Shaping a nanobody against a Burkholderiales DNA-binding protein

The starting design is a 119-residue nanobody: QVKLQESGGGLVQPGESLTLSCAVSVRLNEDYVMGWYRQAPGKQREMVASILDDGTAVYLDSVKGRFTVSRDNTKNTVKLQMNSLKPEDTAIYYCNANYFSDDAYREYWGQGTQVTVSS

Its target is a DNA-binding protein from Burkholderiales, or possibly one domain of it: MTEAALLDRLDKMASAMQLLAQALGTRLTREQLAQRLGIHRNTLRIRLQQDPRFPRPASDGRWLLSEIVEWEQSQHH

Backbone model:
Amino acid sequence: MTEAALLDRLDKMASAMQLLAQALGTRLTREQLAQRLGIHRNTLRIRLQQDPRFPRPASDGRWLLSEIVEWEQSQHH
Amino acid sequence: QVKLQESGGGLVQPGESLTLSCAVSVRLNEDYVMGWYRQAPGKQREMVASILDDGTAVYLDSVKGRFTVSRDNTKNTVKLQMNSLKPEDTAIYYCNANYFSDDAYREYWGQGTQVTVSS
């Protein structure tokens, strides 16, 4: 592996990590989350009450995508 | 800024009833989901009952048929009728308000009222 090829691979890895970090910082509105989950917005209000593990929105009414992804993954158990 | 004041807790015998009341310091509207939670020593806080502005209510499975939640938006009160009380219902009961509009989310909690059902 040449030095140039190694530096190119490291740069691509850094770019992928930056894209992942940006996606993890993405925030969803109530409507965007309802559409993602395939449910009505009133169902979101009920889920917040019934499921203590369901992510809470921030004070601006929006969710972190990363927290939603973690919750979705926990549902496969 | 929103204040919740619970009342009606106490010590009762198994099979007896209690009515909890929650006075809310602001006018209740469609953006508030009101509810009752409880926490027994050594356990996680759990939702007992929740009620939307249109009267839609959901309950913890173990209290269905025994507890009834209601709200009166003109009196700014929420009530929990607890019938056929059992020792496992012993807990601190908290009034909760979740304000959830298109651009804001806030949770408000009361200080709690103790309910004790003798064993």

Numbering is sequential along each chain, and residues are the binder's unless marked as the target's. In the CDR3 loop, Phe100 rests among target Arg30, Arg45, Leu48, Gly61 and Trp63, while Tyr105 lies against target Pro57. Asp102 forms salt bridges with target Arg30 and Arg41, and Glu107 with target Arg56. Val33, Tyr37, Met47, Ser50 and Val58 gather around target Gln49 and Gln50. All structures and effects on binding here are computed from a model's assessment of the interface, and none is measured.

1. What does Val58Ala + Tyr105Trp do? Result: Predicted affinity is lower than for the starting design, which remains the template, the best design so far. Val58 originally touches target Gln50, and Tyr105 target Pro57. The variant cannot be placed reliably, and the effects of shrinking one side chain and enlarging the other cannot be separated.

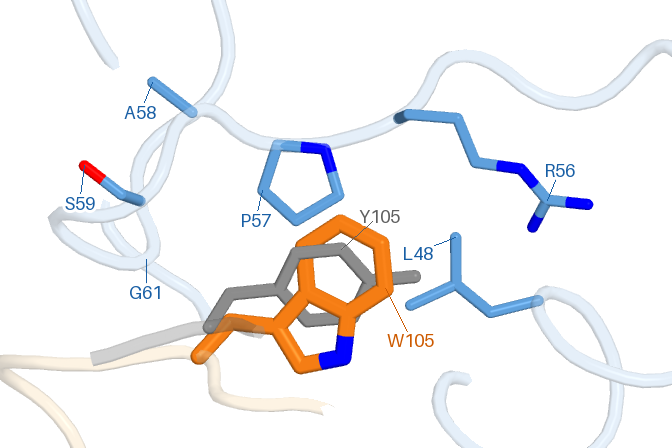
Tyr105Trp near target Leu48, Pro57 and Ser59, with the old side chain gray, the new one orange and target residues blue. These views use one predicted model apiece and draw its polar contacts as dashes; the text counts only contacts that most of the models share.

2. Does Asp31Glu make a difference? Result: Predicted affinity is essentially unchanged, and the template stays. Asp31 only grazes target Arg45, whereas the longer glutamate forms a salt bridge with it. Leu52 also gains contact with target Ile46, yet these additions bring no clear benefit.

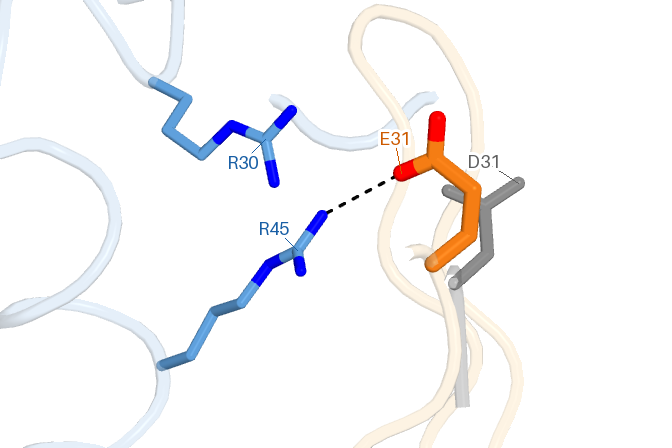
Asp31Glu beside target Arg30 and Arg45.

3. How does Asn96Leu + Asn98Leu fare? Result: The pair lowers predicted affinity. Both asparagines lightly touch target Gln49 in the template. Removing two amides beside a polar residue may be unfavorable, but the variant's position is too uncertain to tell.

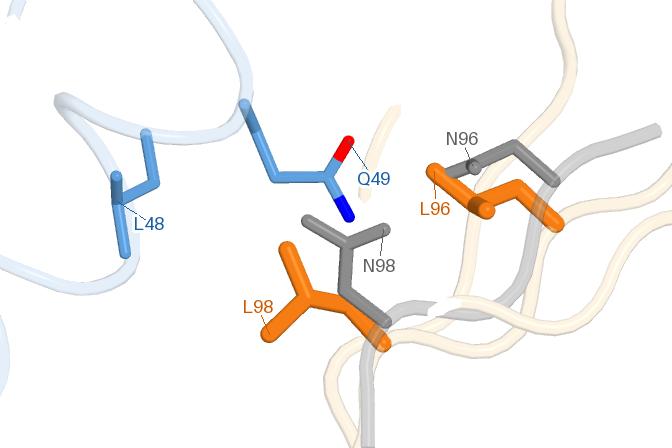
Asn96Leu + Asn98Leu near target Leu48 and Gln49.

4. What follows from Tyr105Ile? Result: Predicted affinity is lower. Tyr105 leans on target Pro57, and its backbone hydrogen-bonds to that of target Ser59. No dependable arrangement emerges with isoleucine, whose branched shape may fit this loop less well than tyrosine's ring.

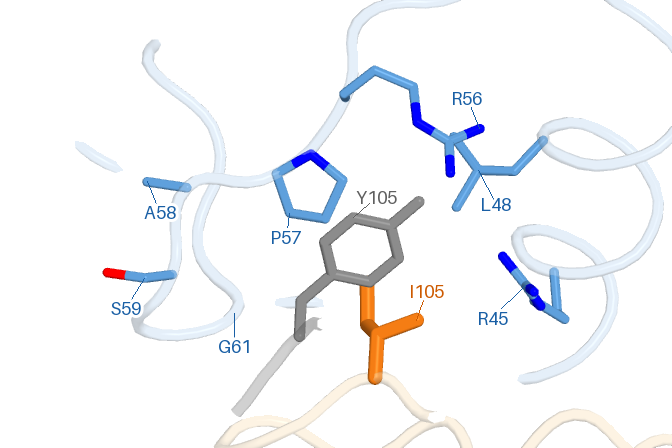
Tyr105Ile with target Leu48, Arg56, Pro57 and Ser59.

5. What happens with Leu52Val + Asn96Leu? Result: Predicted affinity is higher, and this variant becomes the template. Leu52 has no stable partner, but the shorter valine nestles against target Asn42 and Ile46. Position 96 still only brushes target Gln49. Glu30 and Asp53 replace Asp102 in pairing with target Arg41, and Asp31 pairs with target Arg30. Valine's fit is a plausible cause, though neither mutation is tested alone.

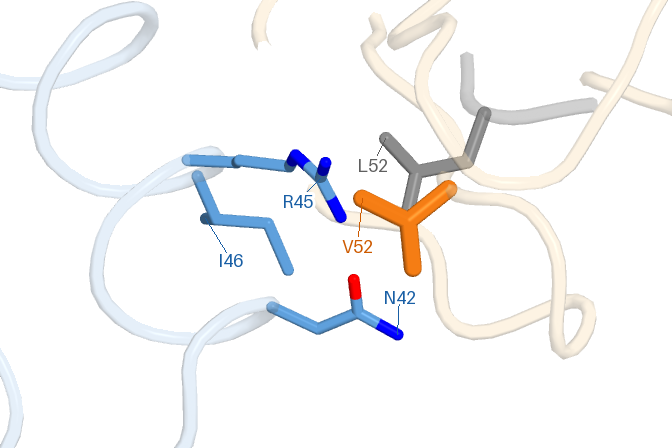
Leu52Val beside target Asn42, Arg45 and Ile46.

6. What is the effect of Phe100Leu? Result: Predicted affinity is much higher, so Leu100 joins the template. Leucine keeps phenylalanine's contacts with target Arg30, Gly61 and Trp63 and its backbone hydrogen bond to target Arg45, but gives up others, including target Leu48 and Pro57. Asn98 settles against target Gln49, while Tyr37 loses its bond to that residue's backbone. The smaller side chain may let the loop seat more comfortably.

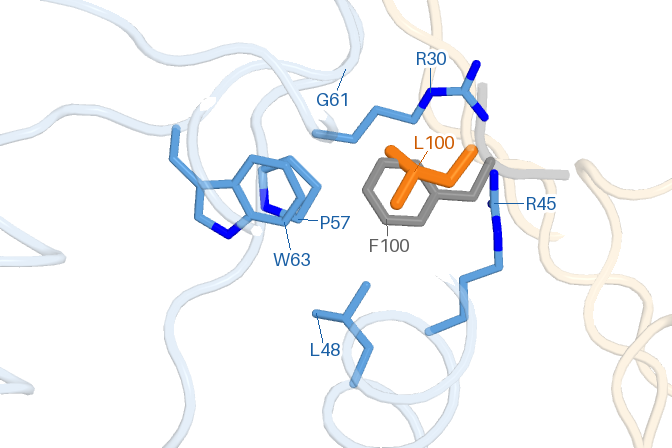
Phe100Leu among target Arg30, Arg45, Gly61 and Trp63.

7. How does Asp54Leu + Leu100Ile compare? Result: This variant has much lower predicted affinity and no trustworthy placement. Leucine cannot supply Asp54's side-chain hydrogen bond to target Asn42. Isoleucine branches closer to the backbone than Leu100 and may sit awkwardly by target Gly61 and Trp63. Either mutation could be responsible.

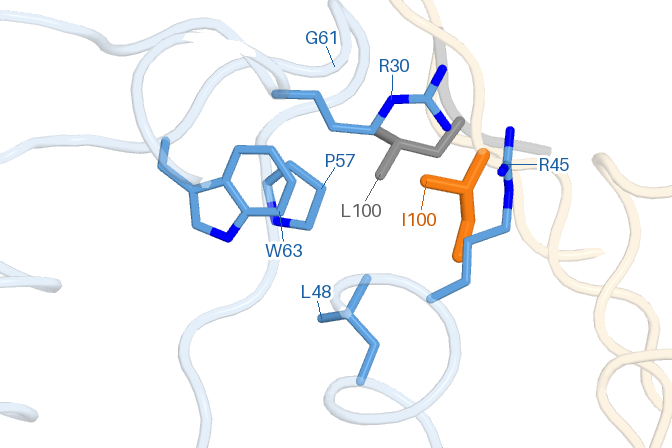
Leu100Ile among target Arg30, Arg45, Gly61 and Trp63.

8. What does Asp102Tyr change? Result: It lowers predicted affinity. Asp102 forms a salt bridge with target Arg30, touches target Thr29 and makes a backbone hydrogen bond to target Arg62. Tyrosine merely skims target Arg30 and Asp60. The lost interactions apparently outweigh any relief from removing a negative charge near target Glu31.

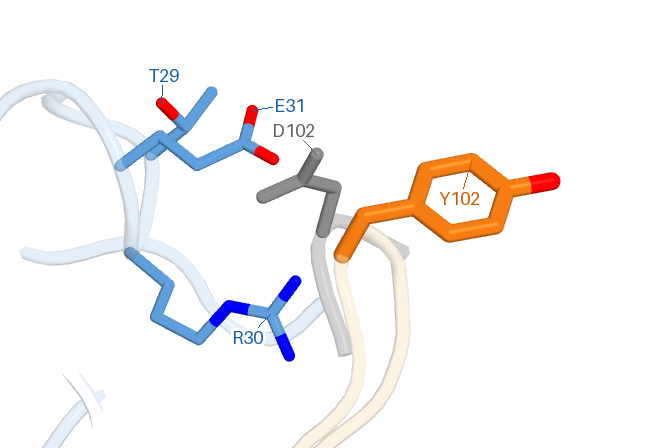
Asp102Tyr beside target Thr29, Arg30 and Glu31.

9. What comes of Asn98Asp + Leu100Phe? Result: Predicted affinity is far lower, and the binding geometry is unresolved. Phenylalanine undoes variant 6 at the patch around target Trp63, which probably contributes. Any added cost of a charge at position 98, where asparagine meets target Gln49, is unknown.

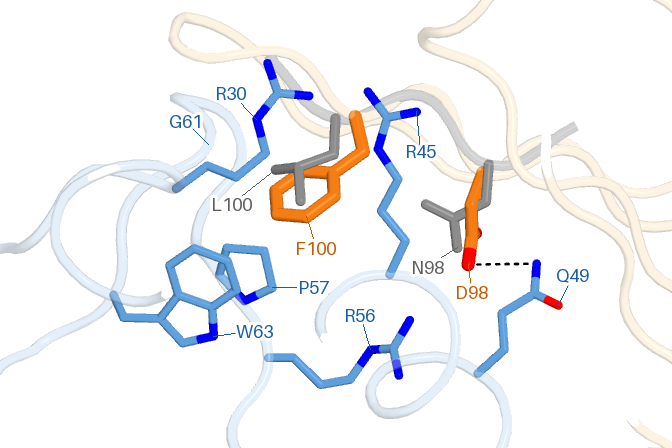
Asn98Asp + Leu100Phe with target Arg30, Arg45, Gln49 and Trp63.

10. How does Ser101Tyr + Arg106His perform? Result: Predicted affinity falls steeply. In the template, Ser101 just reaches target Arg30 and Gly61, and Arg106 hydrogen-bonds to the backbone of target Ser59. Tyrosine may crowd the loop, or histidine may fall short of that bond, but there is no reliable structure to check.

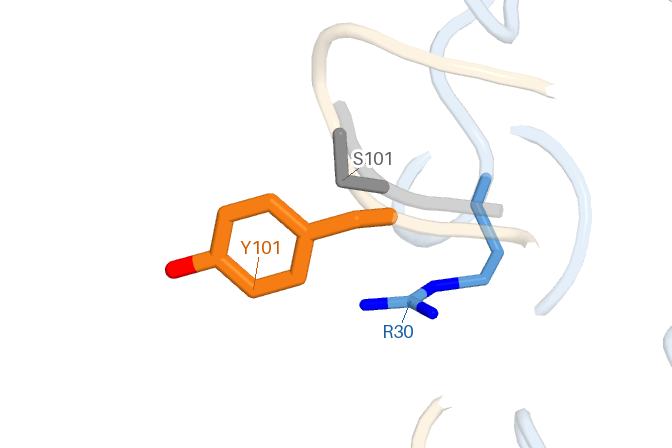
Ser101Tyr near target Arg30.

11. What does Leu100Phe + Ala104Pro do? Result: Predicted affinity is much lower, with no convincing docking. The larger ring again replaces the leucine beside target Trp63. Ala104 shares a backbone hydrogen bond with target Asp60, which proline, being rigid and lacking an amide hydrogen, could disrupt. Its separate effect is untested.

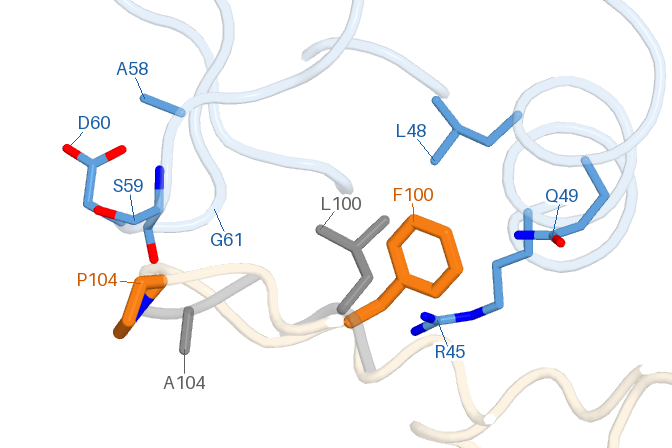
Leu100Phe + Ala104Pro laid onto the template's pose, near target Arg45, Ser59, Asp60 and Gly61.

12. What happens with Glu30Leu + Arg106Thr? Result: The combination gives lower predicted affinity. Leu30 keeps the backbone hydrogen bond to target Arg45 but loses glutamate's salt bridge with target Arg41. Thr106 loses arginine's bond to the backbone of target Ser59. New hydrogen bonds from Ser50 and the Leu100 backbone seem not to compensate.

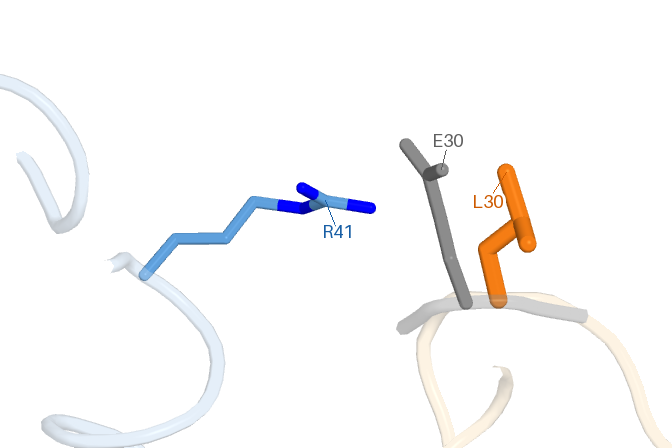
Glu30Leu beside target Arg41.

13. How does Ser50Asp + Tyr105Met fare? Result: Predicted affinity is far lower. Ser50 sits against target Gln49, and Tyr105 against target Pro57 and Ser59. A charge at the first site or a flexible chain at the second may be costly, although the new contacts cannot be established.

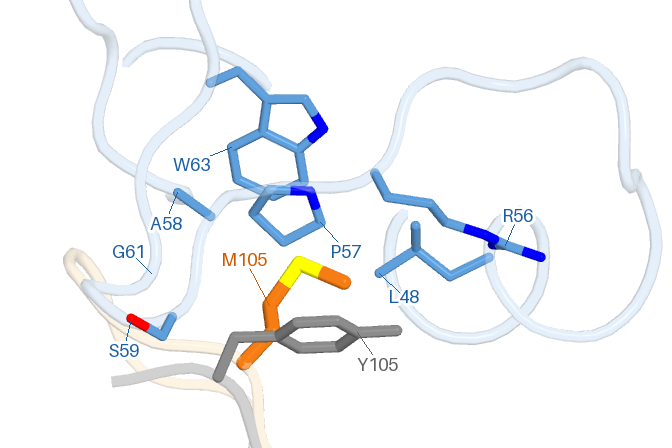
Tyr105Met laid onto the template's pose, near target Leu48, Pro57 and Ser59.

14. What is the effect of Asp31Gly + Tyr105Phe? Result: Predicted affinity is higher, and both mutations enter the template. Gly31 trades aspartate's salt bridges with target Arg30 and Arg45 for a backbone hydrogen bond to the latter. Phe105 retains target Pro57 and the backbone bond to target Ser59, and adds contact with target Leu48 and Arg56. Hydrogen bonds around target Gln49 also rearrange. Losing the hydroxyl may help the ring settle, but glycine's flexibility could matter too.

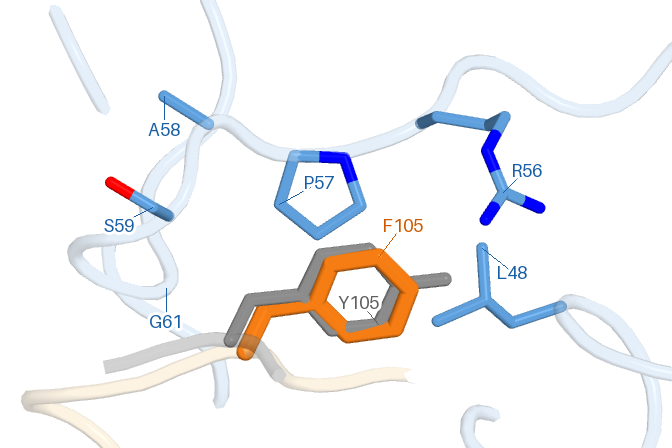
Tyr105Phe with target Leu48, Arg56, Pro57 and Ser59.

15. What follows from Asp53Leu + Ala97His? Result: Predicted affinity drops sharply. Asp53's hydrogen bond to target Asn42 disappears, as does Ala97's faint contact with target Gln49, and neither replacement finds a lasting partner. Asp102 takes over target Arg41 from Glu30, and hydrogen bonds to target Gln49 and Gln50 are lost, suggesting a wider shift.

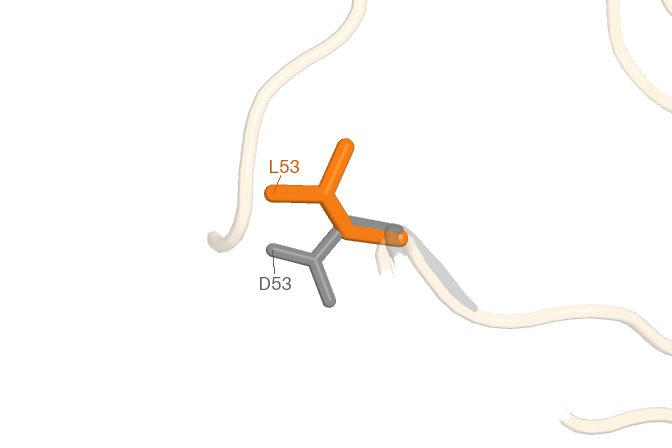
Asp53Leu with the template laid onto the variant's pose and no target residue near enough to draw.

16. How does Val52Leu + Phe105Tyr compare? Result: Predicted affinity is much lower, so the template stands. Position 52 keeps target Ile46 but loses target Asn42, and the ring at 105 loses target Arg56. Glu30's salt bridge and Asp53's hydrogen bond also vanish. This double reversal supports Val52, Phe105 or both as contributors to the earlier gains.

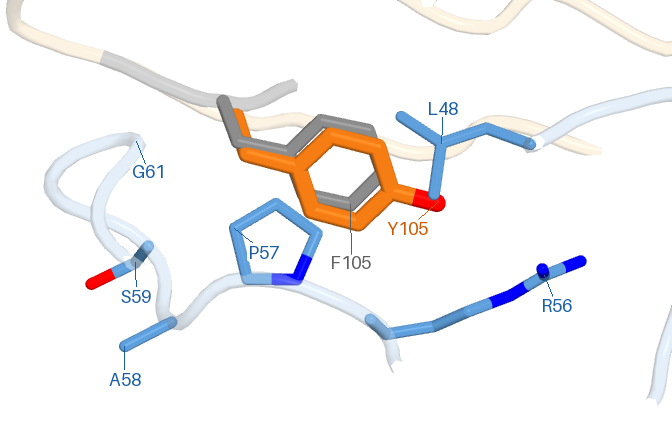
Phe105Tyr with target Leu48, Arg56, Pro57 and Ser59.

The best design overall is variant 14, carrying Asp31Gly + Leu52Val + Asn96Leu + Phe100Leu + Tyr105Phe. Its interface is confidently modelled, and its predicted affinity is much higher than the starting design's.

Final sequence: QVKLQESGGGLVQPGESLTLSCAVSVRLNEGYVMGWYRQAPGKQREMVASIVDDGTAVYLDSVKGRFTVSRDNTKNTVKLQMNSLKPEDTAIYYCLANYLSDDAFREYWGQGTQVTVSS

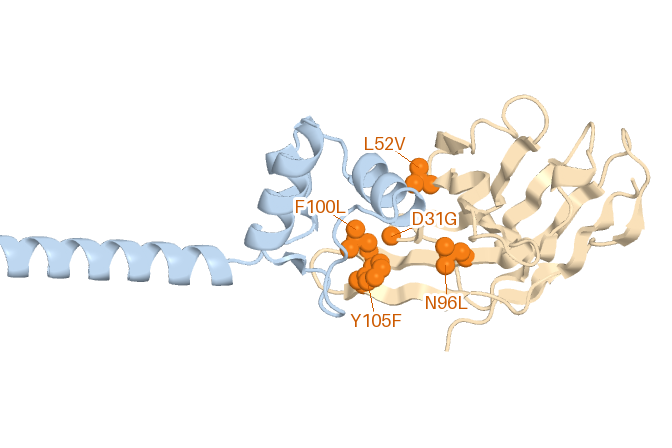
The final complex, with the target pale blue, the binder pale orange and side chains that differ from the start as orange spheres.

For this target, the predictions favor closely fitted nonpolar side chains bordered by acidic ones. The clearest preference is leucine over phenylalanine at 100, against target Arg30, Arg45 and Trp63. Phenylalanine at 105, by target Leu48 and Pro57, and valine at 52, by target Asn42 and Ile46, are supported only by paired mutations. Aspartate is favored over tyrosine at 102, facing target Arg30, while Glu30, Asp103 and Glu107 pair with target Arg41, Arg62 and Arg56, respectively. Small polar side chains at 50, 53 and 98 hydrogen-bond to the target's helical amides, and positions 104 to 106 hold the backbone of target Ser59 and Asp60.

The predictions disfavor isoleucine at 105 and, less certainly because the mutations come in pairs, tryptophan or methionine there, bulk at 101, proline at 104, new acids near target Gln49, and removal of Glu30, Asp53, Asp54 or Arg106. An extra salt bridge, as at position 31, does not by itself ensure higher predicted affinity.